# Reading side-chain swaps in a minibinder against a Duganella protein

The binder covers a surface of strands and loops, rich in aromatic residues, prolines and glycines, on a PEP-CTERM protein-sorting domain-containing protein from Duganella. All structures and binding changes here are computational predictions, not laboratory observations.

Target sequence: MTVAPFAHAGLVTFDIKWASAGGVDAAFAELTLDSTLIDTAPLSPRTIDISRIDNLKLTVSGASVGNGVFSKQDFSSILFYTAAPLDFRRNLIGQRVVVGSDPRNDTTYGDADGISGGFAFFANQMTTPSGLRPFALITDRTAENSDFLTVSSIVARDAVSAVPEPTTYAMLMAGLALVAARARRKSRR

Starting binder, a helical protein of 84 residues: MKEVLKALAKIIDKGDKEAADLAKIIFFLMAKFELAKPKGKKKVFKELAPTLEEKAEEMKRIEKEFPEEYKKIMEEYEKLKKEV

Structure prediction before any mutation:
Amino acid sequence: MTVAPFAHAGLVTFDIKWASAGGVDAAFAELTLDSTLIDTAPLSPRTIDISRIDNLKLTVSGASVGNGVFSKQDFSSILFYTAAPLDFRRNLIGQRVVVGSDPRNDTTYGDADGISGGFAFFANQMTTPSGLRPFALITDRTAENSDFLTVSSIVARDAVSAVPEPTTYAMLMAGLALVAARARRKSRR
Amino acid sequence: MKEVLKALAKIIDKGDKEAADLAKIIFFLMAKFELAKPKGKKKVFKELAPTLEEKAEEMKRIEKEFPEEYKKIMEEYEKLKKEV
């Protein structure tokens, strides 16, 4: 078991919010994709081609420029990955992410530097909102008054079957038992 | 850095699908490198280096179709490599 299972091991719909610099919601999206396309701790990120996306709708309503409703065909690909496992039962933004082997070397998913991973939509047109920076949406790349909106929330609608702290504890104990059993088998010829 | 990001934007806008997809990843990682604090830059470079090395065929396509932009990308990559 590589991860707490997404309940369906298949299509998941995410609701995403972006906020302006003042913390006011300025954009919303619905995103539906096969959850197995979301990489955990990849060696390098990969784009998820728009053909792999079942649904995408982005509404920008609180920006200085670039307001509108955008759909799947307005984008060519997305980035959606995390540097460490996340609990998909909760808002992904703000969850602790330990990057590498040093637990003091942590951040939160959605961090401004993008150390926690990446979430971005790549638009076909310069005037369509696009995420060429970690966890950000640039509302119109041609405009001097373009806004930088930051991802404030990523929530799965049909919450995956998550493994809470007690279940994580149980999985740790089960994992230790499996390792011990495998060690005994490897020592046999 | 501004010049390489402009070069990547041109490839994103005008390249075929494979070239544009690679340019998006490189743009994202180079922007991420620029924003990262000094101690974080090495971590970002660990994402950038495999991206360029594992996509050699796409990089050859970029070199053929966007030779000036390719030169800027590789010059910036080598600069970042020395910085970390």

Each variant makes one swap in the parent sequence, meaning the best binder so far, and is compared with it.

## 1. Glu47→Lys

Problem: Does Glu47→Lys weaken or strengthen the binder's association with the target?

Solution: It greatly weakens the predicted association. In binder helix 3, Glu47 rests against target Pro45 and hydrogen-bonds to target Tyr81. Lysine reverses the charge and cannot accept that bond, which may be why no reliable bound arrangement emerges.

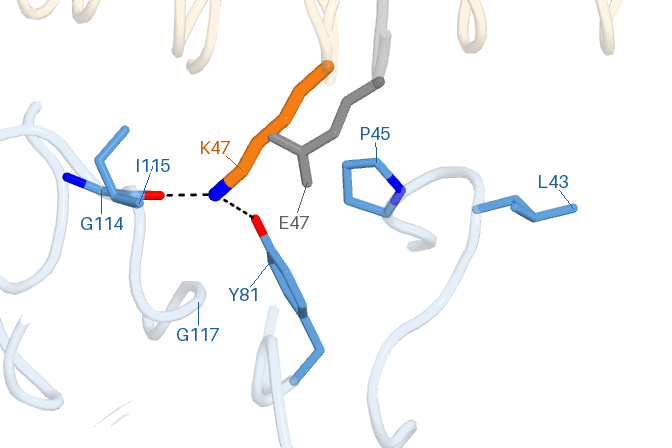
Glu47→Lys, with the old side chain gray, the new one orange, and target residues including Pro45 and Tyr81 blue. In every panel, a dashed line is a polar contact in that particular model; the description keeps to bonds found in a majority of the models.

## 2. Lys43→Tyr

Problem: By your best estimate, does Lys43→Tyr strengthen, weaken or preserve binding?

Solution: It weakens binding sharply, by this prediction. Lys43, in binder helix 3, lies against target Val99. With tyrosine, the binder cannot be placed with confidence. The site may need a flexible, positive side chain rather than a rigid ring.

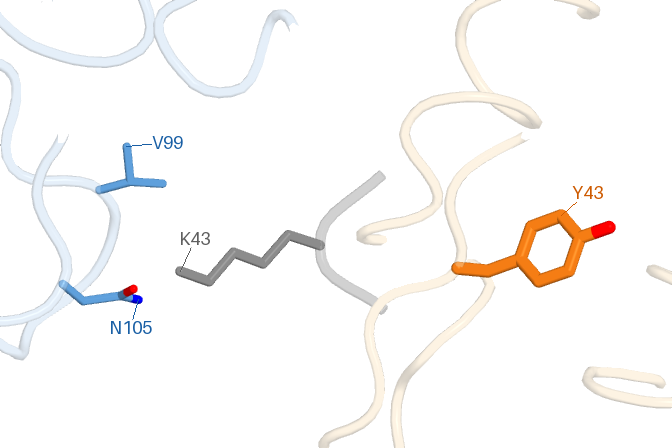
Lys43→Tyr overlaid on the earlier pose, with target Val99 and Asn105.

## 3. Pro50→Tyr

Problem: Make a call on Pro50→Tyr: keep, cut or indifferent?

Solution: Keep; predicted binding improves greatly. Pro50, in binder helix 3, only grazes target Leu43 and Ser44, whereas tyrosine settles against Leu43. The ring plausibly buries hydrophobic surface, and removing proline may steady the helix. This variant becomes the parent sequence.

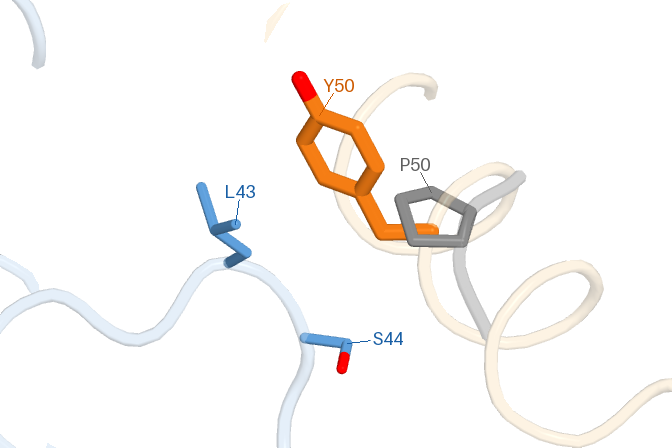
Pro50→Tyr beside target Leu43 and Ser44.

## 4. Ala36→His

Problem: Does the Ala36→His variant associate more weakly or more strongly?

Solution: Far more weakly, as modelled. Ala36, in a binder loop, scarcely meets the target. Histidine presses against target Asp113, Gly114 and Ile115 and hydrogen-bonds to the Asp113 backbone. However, binder Lys32 loses its bond to the target Gly117 backbone, and binder Lys37 its packing against Asp113. Bulk here may displace better contacts.

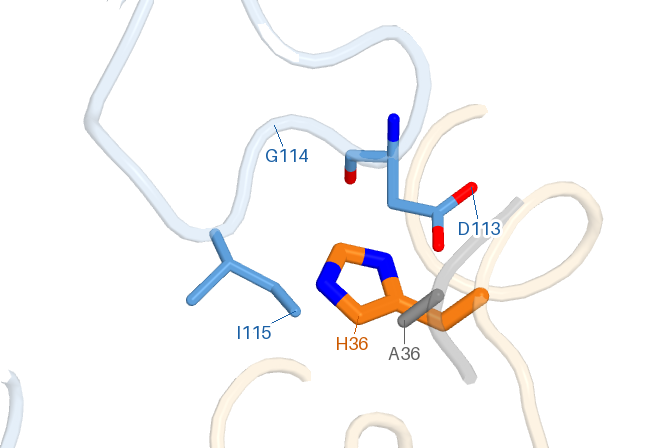
Ala36→His beside target Asp113, Gly114 and Ile115.

## 5. Phe28→Gly

Problem: Would you expect Phe28→Gly to strengthen, weaken or preserve binding?

Solution: It severely weakens predicted binding. From binder helix 2, Phe28 nestles among target Leu79, Tyr81, Ala120, Phe122, Arg133 and Pro134. Glycine yields no dependable complex, probably because it removes a hydrophobic anchor and loosens the helix.

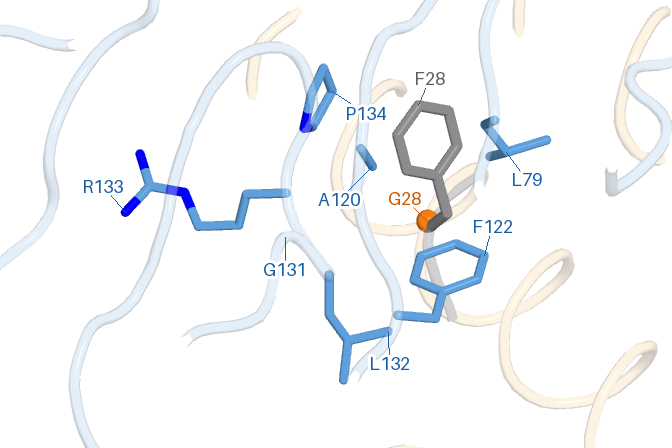
Phe28→Gly overlaid on the earlier pose, with target Leu79, Ala120, Phe122 and Pro134.

## 6. Leu29→Glu

Problem: Keep, cut or indifferent on Leu29→Glu?

Solution: Cut; computed binding worsens. Both side chains reach target Pro45 from binder helix 2, but a carboxylate is probably a poorer partner for that nonpolar ring. Nearby contacts also shift, with binder Phe28 trading target Phe122 for Gly118.

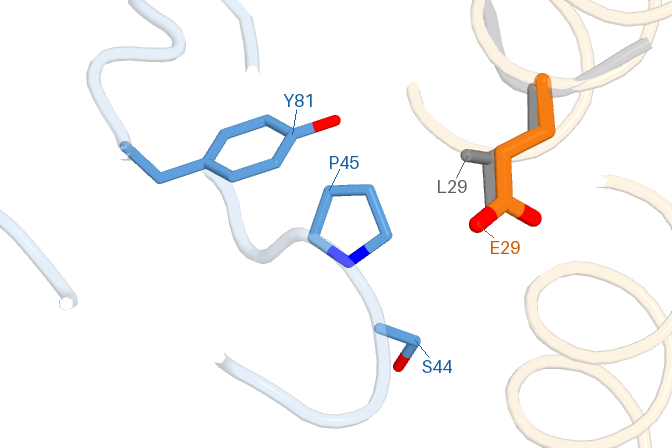
Leu29→Glu near target Ser44, Pro45 and Tyr81.

## 7. Glu47→Ile

Problem: Does Glu47→Ile weaken or strengthen the association?

Solution: It weakens it greatly in the prediction. Binder Glu47 sits against target Pro45, while isoleucine only brushes that loop, and binder Lys43 loses target Val99. The shorter, branched, uncharged side chain seems unable to stand in for glutamate, despite being hydrophobic.

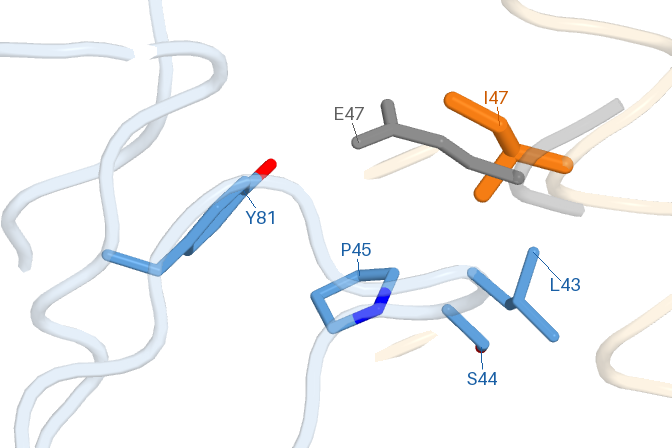
Glu47→Ile near target Leu43, Ser44, Pro45 and Tyr81.

## 8. Ile12→Glu

Problem: What is your estimate for Ile12→Glu: stronger, weaker or preserved binding?

Solution: Stronger, by this prediction. Ile12, in binder helix 1, has no lasting target contact. Glutamate forms a salt bridge with target Arg141, which apparently outweighs binder Phe28 losing touch with target Tyr81. The parent sequence now carries Glu12 and Tyr50.

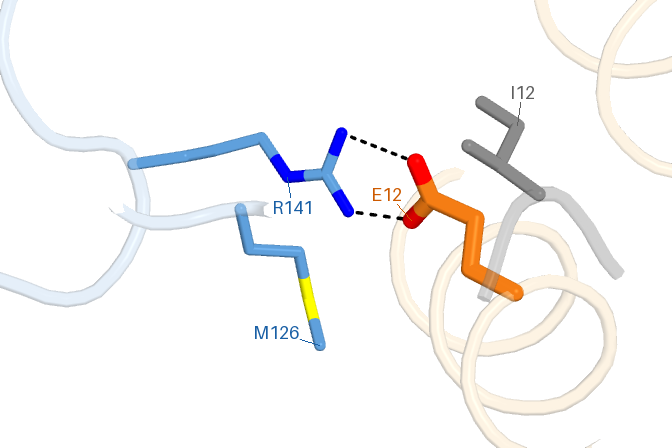
Ile12→Glu near target Met126 and Arg141, with the old binder overlaid on the new pose.

## 9. Glu47→Gln

Problem: What is your call on Glu47→Gln: keep, cut or indifferent?

Solution: Cut; predicted binding worsens. Glutamine retains glutamate's length and its contact with target Pro45, suggesting that the negative charge matters too. Among other shifts, the hydrogen bond to target Ser44 passes from binder Glu54 to binder Thr51.

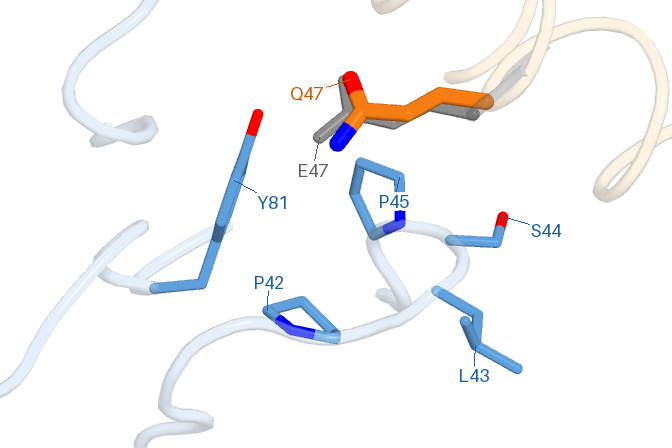
Glu47→Gln near target Ser44, Pro45 and Tyr81.

## 10. Ala36→Leu

Problem: Does Ala36→Leu loosen or tighten the association?

Solution: It loosens the modelled association greatly. Leucine reaches target Asp113 and Ile115, but binder Phe28 loses target Ala120 and Phe122, and binder Lys32 its bond to target Gly117. Like histidine, a larger residue in this loop seems to disturb the seating of helix 2.

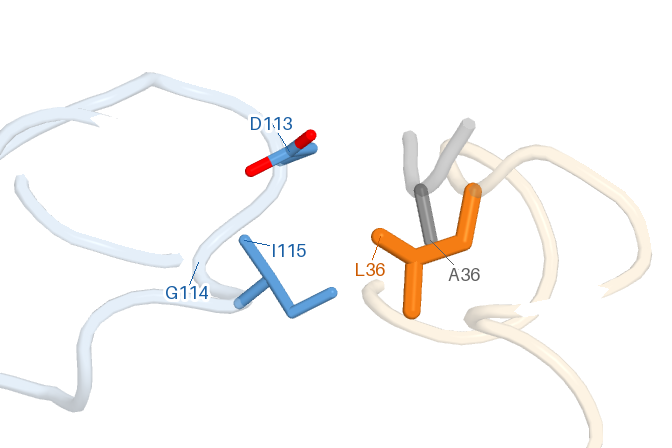
Ala36→Leu beside target Asp113, Gly114 and Ile115.

## 11. Glu47→Asp

Problem: Do you estimate that Glu47→Asp strengthens, weakens or preserves binding?

Solution: It weakens binding sharply, as computed. Aspartate keeps the charge but, one carbon shorter, hardly reaches target Pro45. Since glutamine does less harm, reach appears especially important at this position, with charge also contributing.

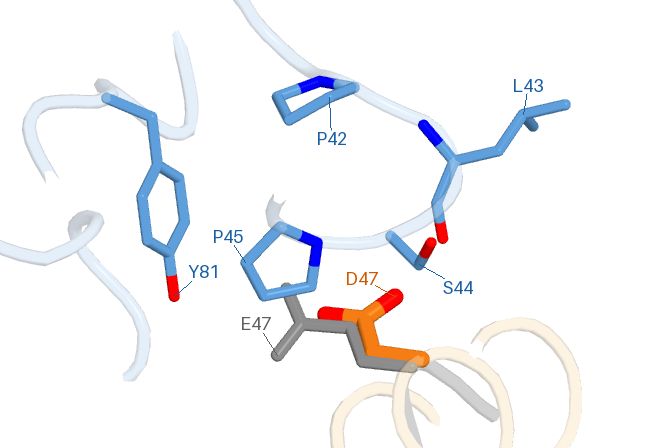
Glu47→Asp near target Leu43, Ser44, Pro45 and Tyr81.

## 12. Ala9→Gly

Problem: Make a call on Ala9→Gly: keep, cut or indifferent?

Solution: Indifferent; predicted binding is about flat. Ala9, in binder helix 1, skims target Met126 and Arg141, and glycine still skims Met126. Binder Lys17 gains a hydrogen bond to the target Ser76 backbone without evident benefit. The methyl group seems to matter little, and the parent sequence stays.

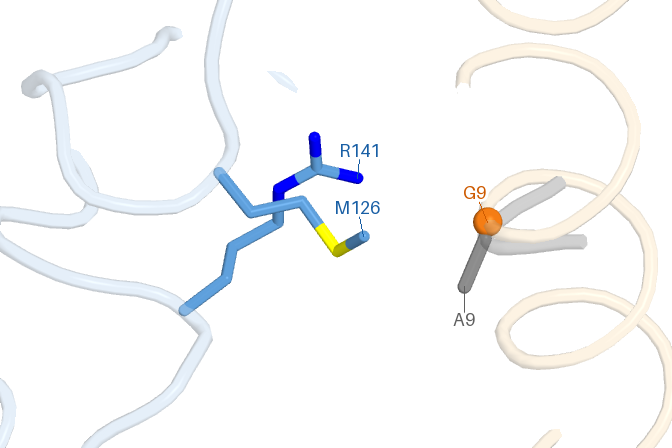
Ala9→Gly near target Met126 and Arg141.

## 13. Lys17→Thr

Problem: Does the Lys17→Thr variant weaken or strengthen the association?

Solution: Neither, to judge by the prediction. At this position in binder helix 2, neither the parent's lysine nor threonine holds a persistent target contact, so there is probably little to lose. Lysine stays.

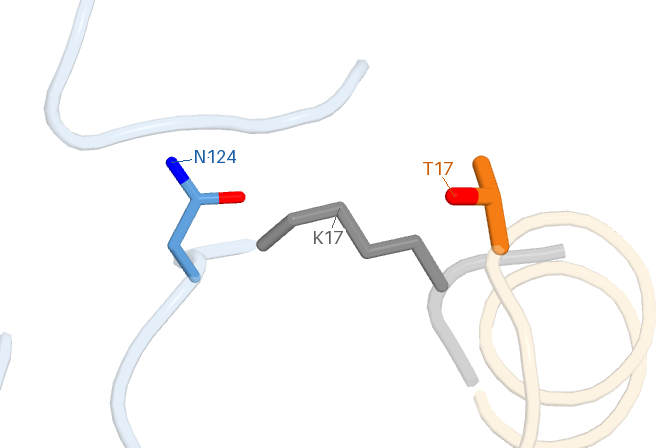
Lys17→Thr near target Asn124.

## 14. Leu5→Lys

Problem: By your estimate, does Leu5→Lys strengthen, weaken or preserve binding?

Solution: It roughly preserves predicted binding. Leu5, in binder helix 1, leans on target Arg141, while lysine finds no regular partner. That packing appears dispensable, but the swap is not carried forward.

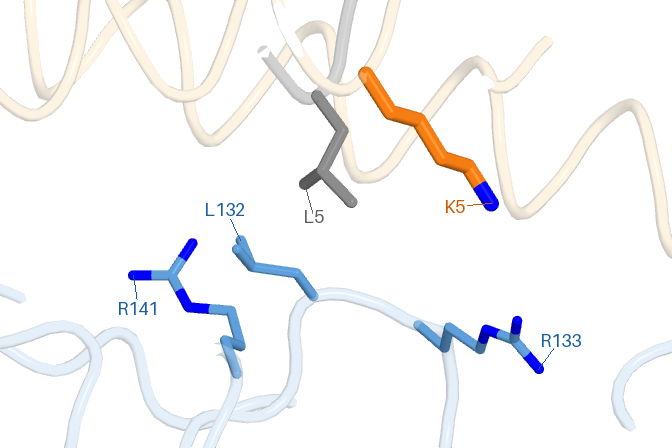
Leu5→Lys near target Leu132, Arg133 and Arg141.

## 15. Tyr50→Asp

Problem: Keep, cut or indifferent on Tyr50→Asp?

Solution: Cut; modelled binding worsens. Binder Tyr50 lies against target Leu43, which the small, charged aspartate hardly meets. This suggests that tyrosine's earlier benefit comes at least partly from its ring, beyond the removal of proline.

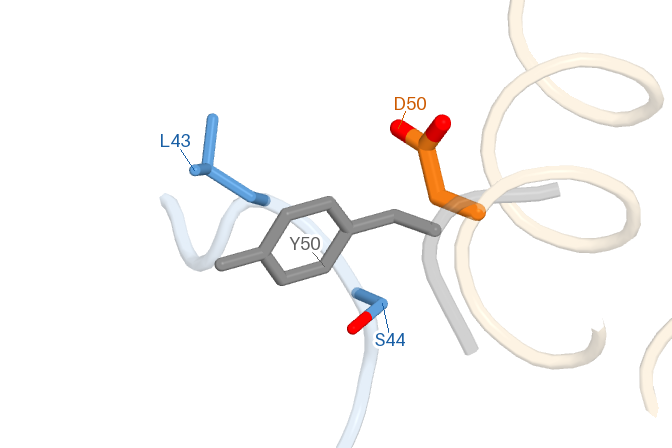
Tyr50→Asp beside target Leu43 and Ser44.

## 16. Lys43→Arg

Problem: Does Lys43→Arg make the association weaker or stronger?

Solution: Neither; it is predicted to be about the same. Arginine rests on target Val99 as lysine does. Unlike tyrosine, both are flexible and positive, which may explain the tolerance. The parent sequence keeps lysine.

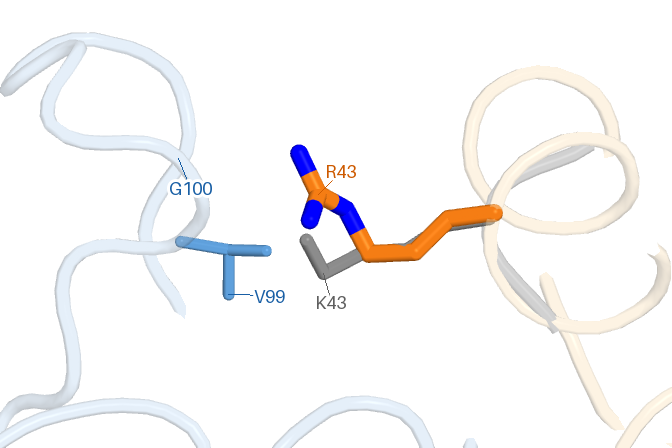
Lys43→Arg beside target Val99 and Gly100.

## 17. Glu12→Leu

Problem: Would you expect Glu12→Leu to strengthen, weaken or preserve binding?

Solution: It greatly weakens computed binding. Leucine gives up the salt bridge to target Arg141 and makes no stable contact in return. Binder Lys24 also loses target Leu132 and its hydrogen bond to the target Ala123 backbone, so the bridge may help position neighbouring helix 2.

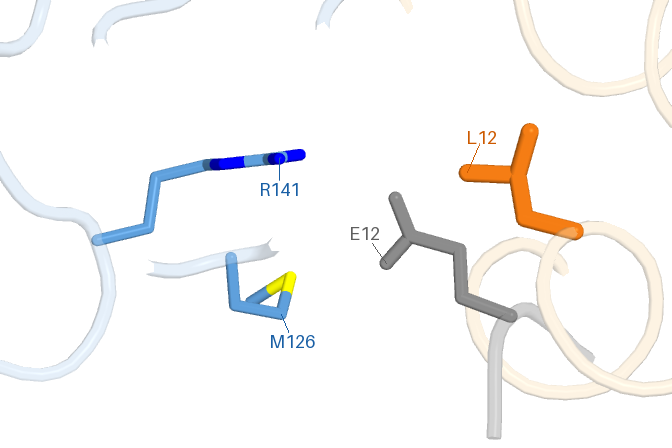
Glu12→Leu near target Met126 and Arg141.

## 18. Glu12→Trp

Problem: What is your call on Glu12→Trp: keep, cut or indifferent?

Solution: Cut; predicted binding worsens. Tryptophan spreads over target Phe122, Leu132 and Arg141, but the salt bridge disappears and binder Lys24 loses Leu132. The added packing seems to compensate only partly for the missing charge pair.

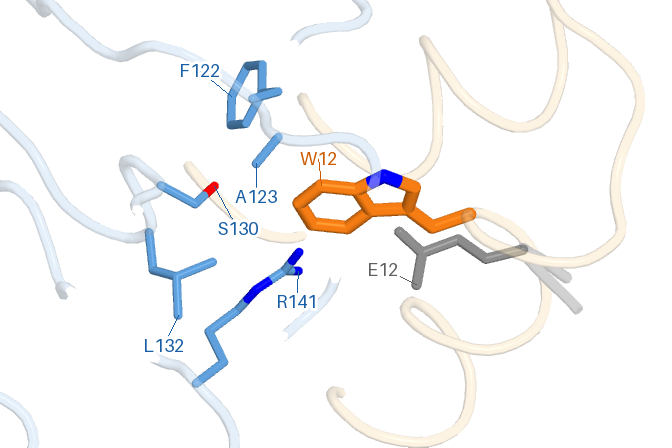
Glu12→Trp near target Phe122, Leu132 and Arg141, with the old binder overlaid on the new pose.

## What the target wants

The best design carries Ile12→Glu/Pro50→Tyr. It is predicted to bind far better than the starting binder, with a confidently modelled interface.

Final sequence: MKEVLKALAKIEDKGDKEAADLAKIIFFLMAKFELAKPKGKKKVFKELAYTLEEKAEEMKRIEKEFPEEYKKIMEEYEKLKKEV

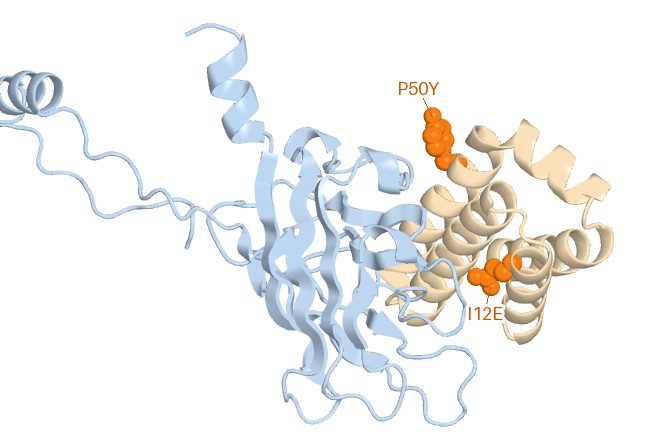
The final complex, with the target pale blue, the binder pale orange and the Ile12→Glu/Pro50→Tyr side chains as orange spheres.

The predictions favor an interface centred on binder helix 2. Aromatic Phe28 fits among target Leu79, Ala120, Phe122, Arg133 and Pro134, while nonpolar binder Leu29 covers target Pro45. Binder Lys24 and Lys32 hydrogen-bond to the target backbone, and binder Lys37 pairs with target Asp113, although no swap tests these lysines directly.

On either side, the predictions favor glutamate at binder position 12, facing target Arg141, and tyrosine at binder position 50, against target Leu43. Binder position 47 does best with glutamate's combined length and charge, position 43 with lysine or arginine, and position 36 with a small alanine. Binder positions 5, 9 and 17 tolerate the swaps tried.

The changes to avoid, by these predictions, are stripping the ring from binder position 28 or 50, putting an acid at 29 or an aromatic ring at 43, enlarging 36, and replacing the glutamate at 12 or 47. Extra contact at one position is no guarantee of better predicted binding when established contacts are lost in exchange.